An arginine on a β-strand of human SPO16 (protein SPO16 homolog) lay at the centre of the site approached by this nanobody, with a lysine, a tyrosine and an aspartate close by in the chain. All structures and binding outcomes described here were computed predictions, and experiments might show otherwise.

Target sequence: MAESGKEKIKWTTTIIISSSLKSYEVATALENRSHKVRYSDSVENGSIIFSLSGVAFLLMDTKECLLSTEEIFLAKIEKFINIHQNSFLVLSAALHGPEEWKLMFRIQQRFLGCNLRILPVHNTVNAINLMCTIAKTTSKPYIDSICYRMITAKAYIIEQSPVWKTLQKIKLNSDSVNPN

Starting nanobody, numbered sequentially along its chain: AVQLQASGGGFVQPGGSLRLSCAASGFTFSSYAMGWFRQAPGKEREFVSAISGSGGSTYYADSVKGRFTISRDNSKNTVYLQMNSLRAEDTATYYCAKDIWPFSYTFEESDYDYWGQGTQVTVSS

Folding the sequences together gives this model.
């Protein structure tokens, strides 16, 4: 259906960021964009969630993974993918050597058949651009598919209202009082 | 029905201390962030402090950082604001407010949907 409005609305959304990332460069940079940023103690450390797009990103430092036990970081990833249907693992660091390849392969092998995508990044700007691009692209079917004006108006309302709780209940637990 | 009852205001001299309390009911208190805001006569309401539902994360406006401490007791459904080293600039009506969204927090005033009546804090020599 053709868009009836004459003005393009700049794509904006709500981003839920784990409290563990507060004051980090990635969180500060996301705050500086036009999006609404909220923080949560209730999500896995390292999480960045684009709730309206239905995608979630787990940031992990490759050095920290290599310094910890395999059991620990795999369990963290497993918990994350069990909560989020469209999960991305953002692996940051200088990802140029055999250690990175082995780590990525081990993670890919462990989660074969799961809905997990691995995104190696070298810096915060690359990570932010990639996450925002994926989230924007994933959200397009809702904007274009049925009644664009109605979906766009609902998106603005959802960012400001409890109705958004329907989309978030899968990942945030349902102990709040709401209709589901 | 959501109810927020703020108390603990009063007169105090500069350098003094007050502790504000806000008793909450009508919602799952531990799921929601709570905030304190203040408004001086003739000025816009401004953010003072916020605390996450769990109490694990706190935020402060630059003007009060280091002097004010927000806390909560989820067993008593109460949020507190300990105000130390009070200054004349702190004179205002202080409001507690509930975040509209569970399991997350912000300091954006537009994201707070229920507000207490306010309690007056007056700091004068």

In the starting model, the binder's CDR3 surrounded that arginine, Arg38: Asp99 and Asp111 formed salt bridges, Ser104 made hydrogen bonds, and Trp101 and Thr106 lay against it. Binder Tyr105 paired backbones with target Tyr39, while CDR2 serines 52, 54 and 57 hydrogen-bonded to target Asp41. Each mutant was compared with its parent, the best design up to that point.

The mutant p.Ile100Val/p.Trp101Tyr/p.Phe103Tyr left predicted affinity about the same and was not kept. Tyr101 covered target Arg38 as tryptophan had, suggesting that either ring suited the flat guanidinium group. In a shifted pose, binder residue 103 kept its backbone bond to target Ser40 but rested on target Ser42 instead of Leu172.

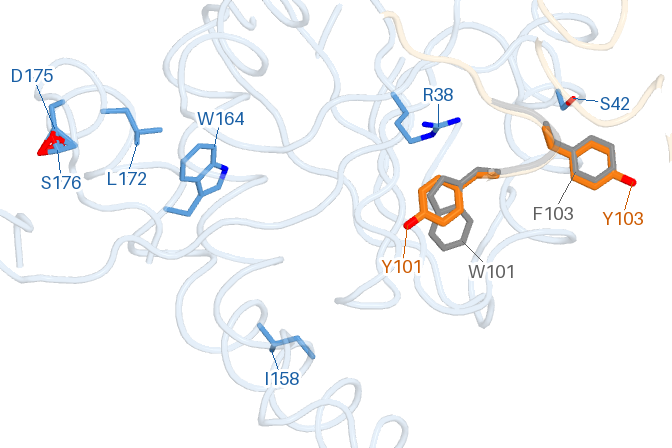
The swaps p.Trp101Tyr/p.Phe103Tyr are shown with old side chains in gray, new ones in orange, and target residues, including Arg38, Ser42 and Leu172, in blue. Throughout, dashed lines are the polar contacts of just the one model drawn; only those that persist from model to model count as bonds in the text.

With p.Gly53Tyr/p.Trp101Tyr/p.Phe103Trp, the nanobody was a poorer predicted binder. Tyr53 reached target Asp41 and hydrogen-bonded to target Ser42, where glycine had made no lasting contact, while Trp103 lost the packing against target Leu172. The pose moved, so the added bulk may have cost more than the new contacts supplied.

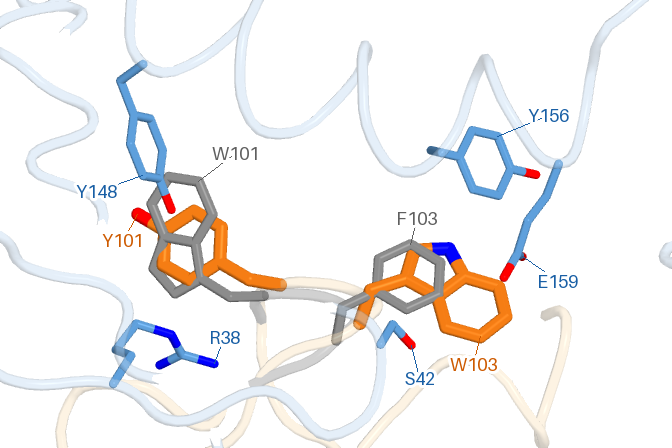
The swaps p.Trp101Tyr/p.Phe103Trp appear with target Arg38, Ser42 and Tyr148.

On its own, p.Ile100Thr came out level in the prediction, and the parent stayed. Isoleucine had had no steady partner, and threonine only grazed target Thr152. The binder resettled, gaining contacts with target Tyr148, Gln160 and Trp164 but losing the bond from its Ser57 to target Ser19.

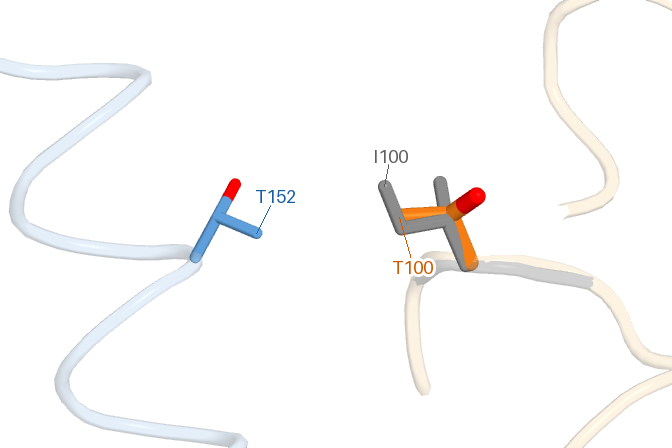
The swap p.Ile100Thr is shown beside target Thr152.

Predicted affinity decreased with p.Gly53Trp/p.Trp101Tyr/p.Phe103Tyr. No reliable pose emerged from which to read contacts. Because the two tyrosines had been tolerated earlier, a large ring at binder position 53 was the likeliest cause.

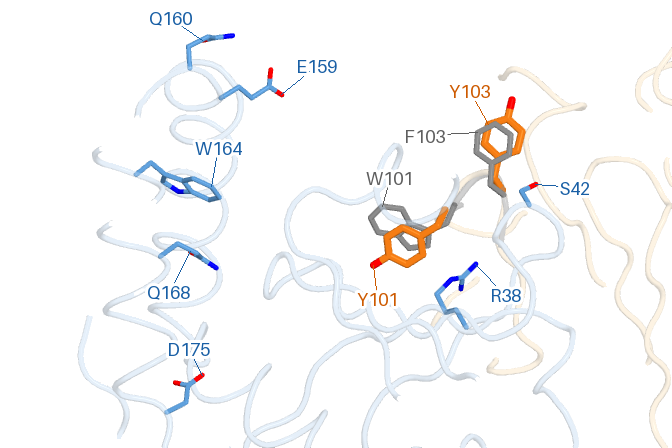
The swaps p.Trp101Tyr/p.Phe103Tyr are drawn with target Arg38, Ser42 and Trp164.

The mutant p.Ile100Thr/p.Phe107Arg gave a large predicted gain and became the parent. Neither position touched the target steadily before or after, so direct contacts did not explain it. The pose shifted, bringing binder Thr58 and Tyr105 onto target Lys22 and letting binder Tyr59 hydrogen-bond to target Glu31, while some contacts with target Arg38 and Asp41 lapsed. Since Thr100 alone had been neutral, Arg107 appeared decisive, perhaps because its positive charge suited the neighbourhood of target Glu31.

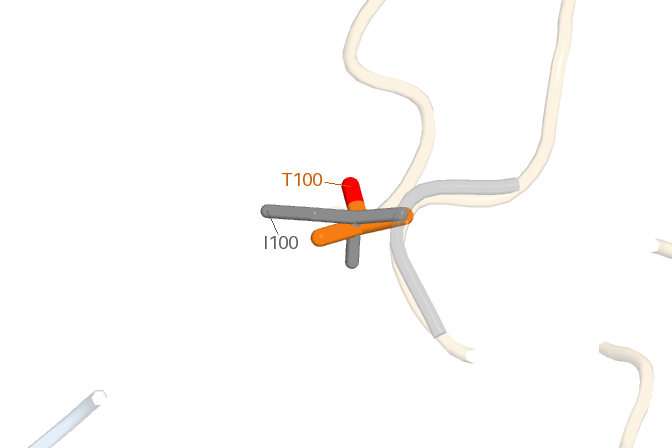
The swap p.Ile100Thr is shown with no target residue near enough to draw.

A large predicted loss followed p.Thr100Ile/p.Phe103Tyr/p.Arg107Phe. Tyr103 added packing against target Ser42, Thr166 and Ile170, but binder Thr58 and Tyr59 lost their bonds to target Lys22 and Glu31. The extra packing apparently did not make up for undoing the previous pair of swaps.

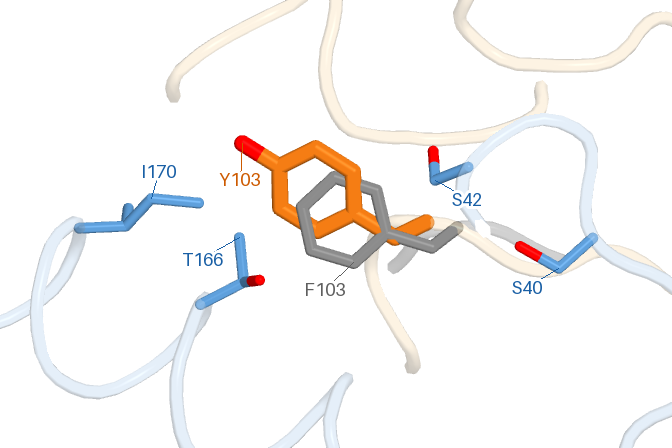
The swap p.Phe103Tyr appears among target Ser40, Ser42, Thr166 and Ile170.

The combination p.Thr100Ile/p.Trp101Tyr/p.Arg107Phe came out behind in the prediction. Tyr101 preserved the packing on target Arg38, and binder positions 100 and 107 still lacked steady partners. Binder Tyr105 traded target Lys22 for Ser40, which explained little, though removal of Arg107 again accompanied a loss.

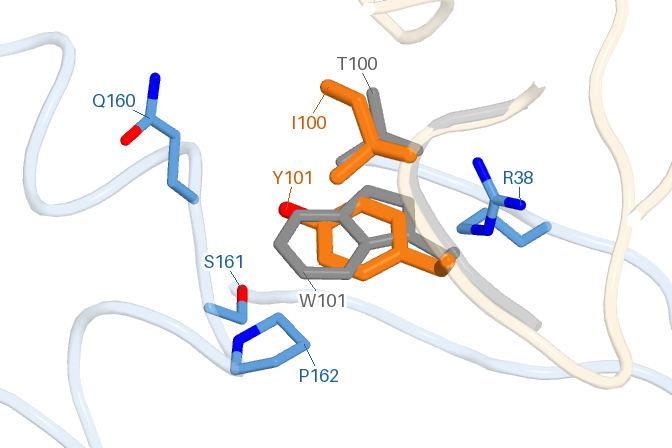
The swaps p.Thr100Ile/p.Trp101Tyr are shown with target Arg38, Gln160 and Pro162.

The mutant p.Trp101Tyr/p.Phe103Tyr/p.Arg107Phe was expected to be a much weaker binder. The tyrosines spread onto target residues between Thr152 and Glu159, and Phe107 met target Glu31, while binder Tyr59 let go of target Glu31 and Tyr39. Thr100 was still present, so it could not by itself preserve the parent's advantage.

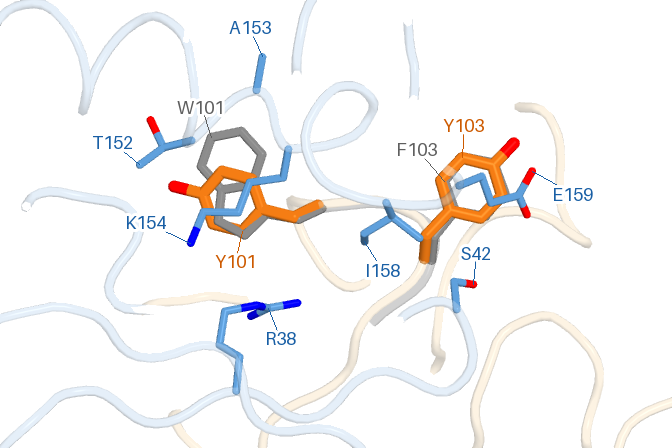
The swaps p.Trp101Tyr/p.Phe103Tyr are drawn with target Arg38, Lys154 and Ile158.

For p.Thr100Ile/p.Trp101Phe/p.Arg107Trp, predicted affinity decreased. Phe101 still covered target Arg38, Ile100 gained target Lys154, and Trp107 lay against target Glu31, Val37 and Tyr39. Binder Tyr59 and Tyr105 each lost packing. Even a well-seated ring at position 107 seemed a poor substitute for positive charge, although that swap was not isolated.

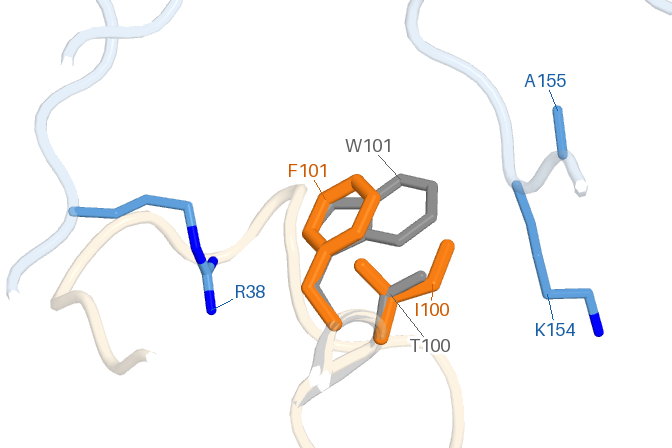
The swaps p.Thr100Ile/p.Trp101Phe appear with target Arg38, Lys154 and Ala155.

The mutant p.Ser52Lys/p.Ser57Tyr/p.Phe103Thr/p.Tyr105Met/p.Thr106Gln came out far behind in the prediction and could not be placed with confidence. It replaced two small hydrogen-bond donors to target Asp41 and removed the tyrosine that had joined target Ser19, Lys22 and Tyr39. Any of these changes could have mattered, and their effects could not be separated.

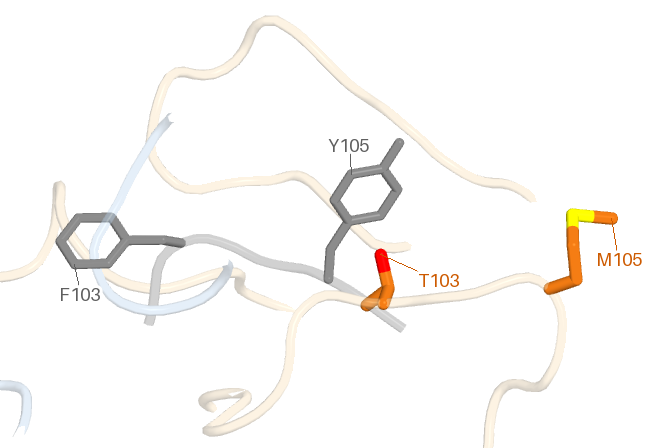
The swaps p.Phe103Thr/p.Tyr105Met are shown with no target residue within drawing range.

A slight predicted gain came with p.Gly56Arg/p.Thr58Asp/p.Trp101Tyr/p.Phe103Gln/p.Glu108Tyr, which became the parent. Arg56 lay against target Asp41, which glycine had only brushed, and Gln103 added a hydrogen bond to target Ser42. Tyr108 kept the old contact with target Lys36, extended to Val37 and hydrogen-bonded to Glu31. In the shifted pose, binder Arg107 formed a salt bridge with that glutamate as binder Tyr59 released it. Better pairing with the target's acidic residues may have helped, but no single swap could be credited.

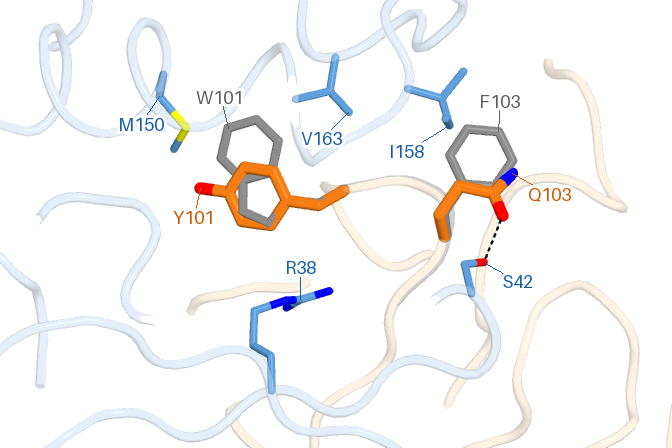
The swaps p.Trp101Tyr/p.Phe103Gln are drawn with target Arg38, Ser42 and Ile158.

Predicted affinity increased slightly with p.Gly53Ser/p.Asp58Thr/p.Gln103Arg/p.Arg107Lys, and these swaps were carried forward. Lys107 maintained the salt bridge to target Glu31, and Ser53 found no steady partner. Binder residues 58 and 103 kept their backbone bonds to target Lys22 and Ser40, although the hydrogen bond to target Ser42 disappeared. The contacts did not account for the small gain.

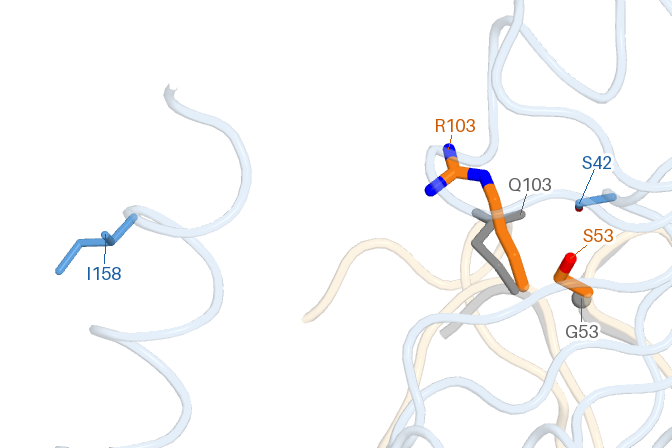
The swaps p.Gly53Ser/p.Gln103Arg appear with target Ser42 and Ile158.

The mutant p.Ser104Tyr/p.Lys107Arg/p.Asp111Trp was a far poorer predicted binder, with no dependable pose. In the parent, Ser104 had hydrogen-bonded to target Arg38, and Asp111 had formed salt bridges with target Lys36 and Arg38. Arginine had already served well at binder position 107, so the likelier fault lay in putting bulky rings where small polar groups had met these basic residues.

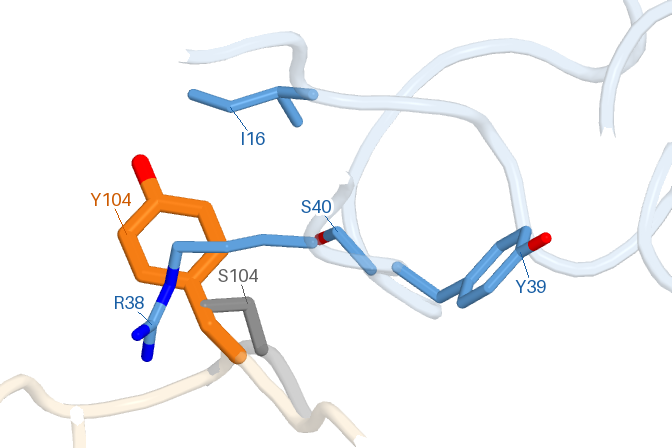
The swap p.Ser104Tyr is shown with target Ile16, Arg38, Tyr39 and Ser40.

The single swap p.Tyr105Trp caused a large predicted loss. Tryptophan retained a hydrogen bond to target Ser19, packing on target Lys22 and Tyr39, and the backbone pairing. It lost contact with target Ser40, however, and binder Tyr59 came off target Tyr39. These modest changes only partly explained the loss, suggesting a closely fitted site that suited a phenol better than the larger indole.

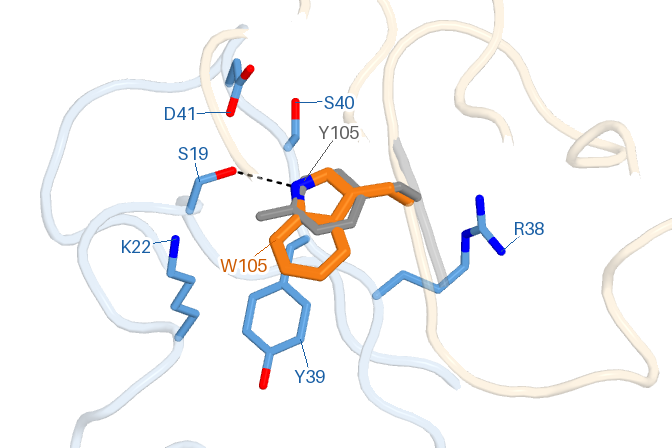
The swap p.Tyr105Trp is drawn among target Ser19, Lys22, Tyr39 and Ser40.

The best design overall differed from the start by p.Gly53Ser/p.Gly56Arg/p.Ile100Thr/p.Trp101Tyr/p.Phe103Arg/p.Phe107Lys/p.Glu108Tyr. It was expected to be a much stronger binder than the starting nanobody, and its interface was modelled with confidence.

Final sequence: AVQLQASGGGFVQPGGSLRLSCAASGFTFSSYAMGWFRQAPGKEREFVSAISSSGRSTYYADSVKGRFTISRDNSKNTVYLQMNSLRAEDTATYYCAKDTYPRSYTKYESDYDYWGQGTQVTVSS

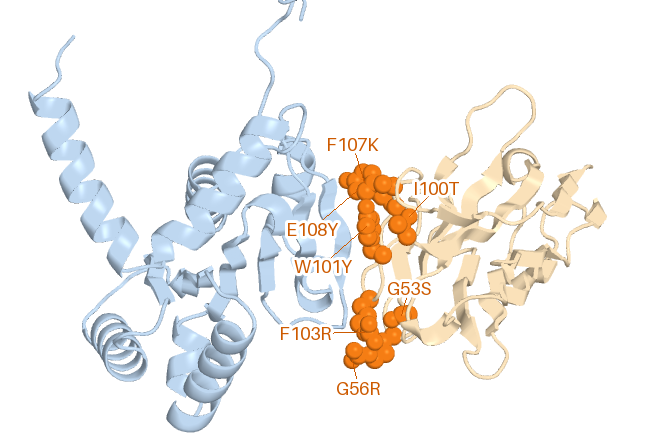
The whole final complex is shown with the target in pale blue, the binder in pale orange, and side chains that differ from the start as orange spheres.

The predictions favored a binder that enclosed target Arg38, using aspartates at 99 and 111, a small hydroxyl side chain at 104 and an aromatic ring at 101. They favored tyrosine at binder position 105, beside target Tyr39, and small CDR2 hydrogen-bond donors at 52, 54 and 57 around target Asp41. Target Glu31 was best met by arginine or lysine at binder position 107, accompanied in the best designs by tyrosine at 108. Binder position 103 bonded chiefly through its backbone and accepted varied side chains. The predictions went against tryptophan at 105 and against mutants with aromatic residues at 53, 104, 107 or 111, though those were tested only in combination. Extra packing on the target's C-terminal region brought no evident benefit.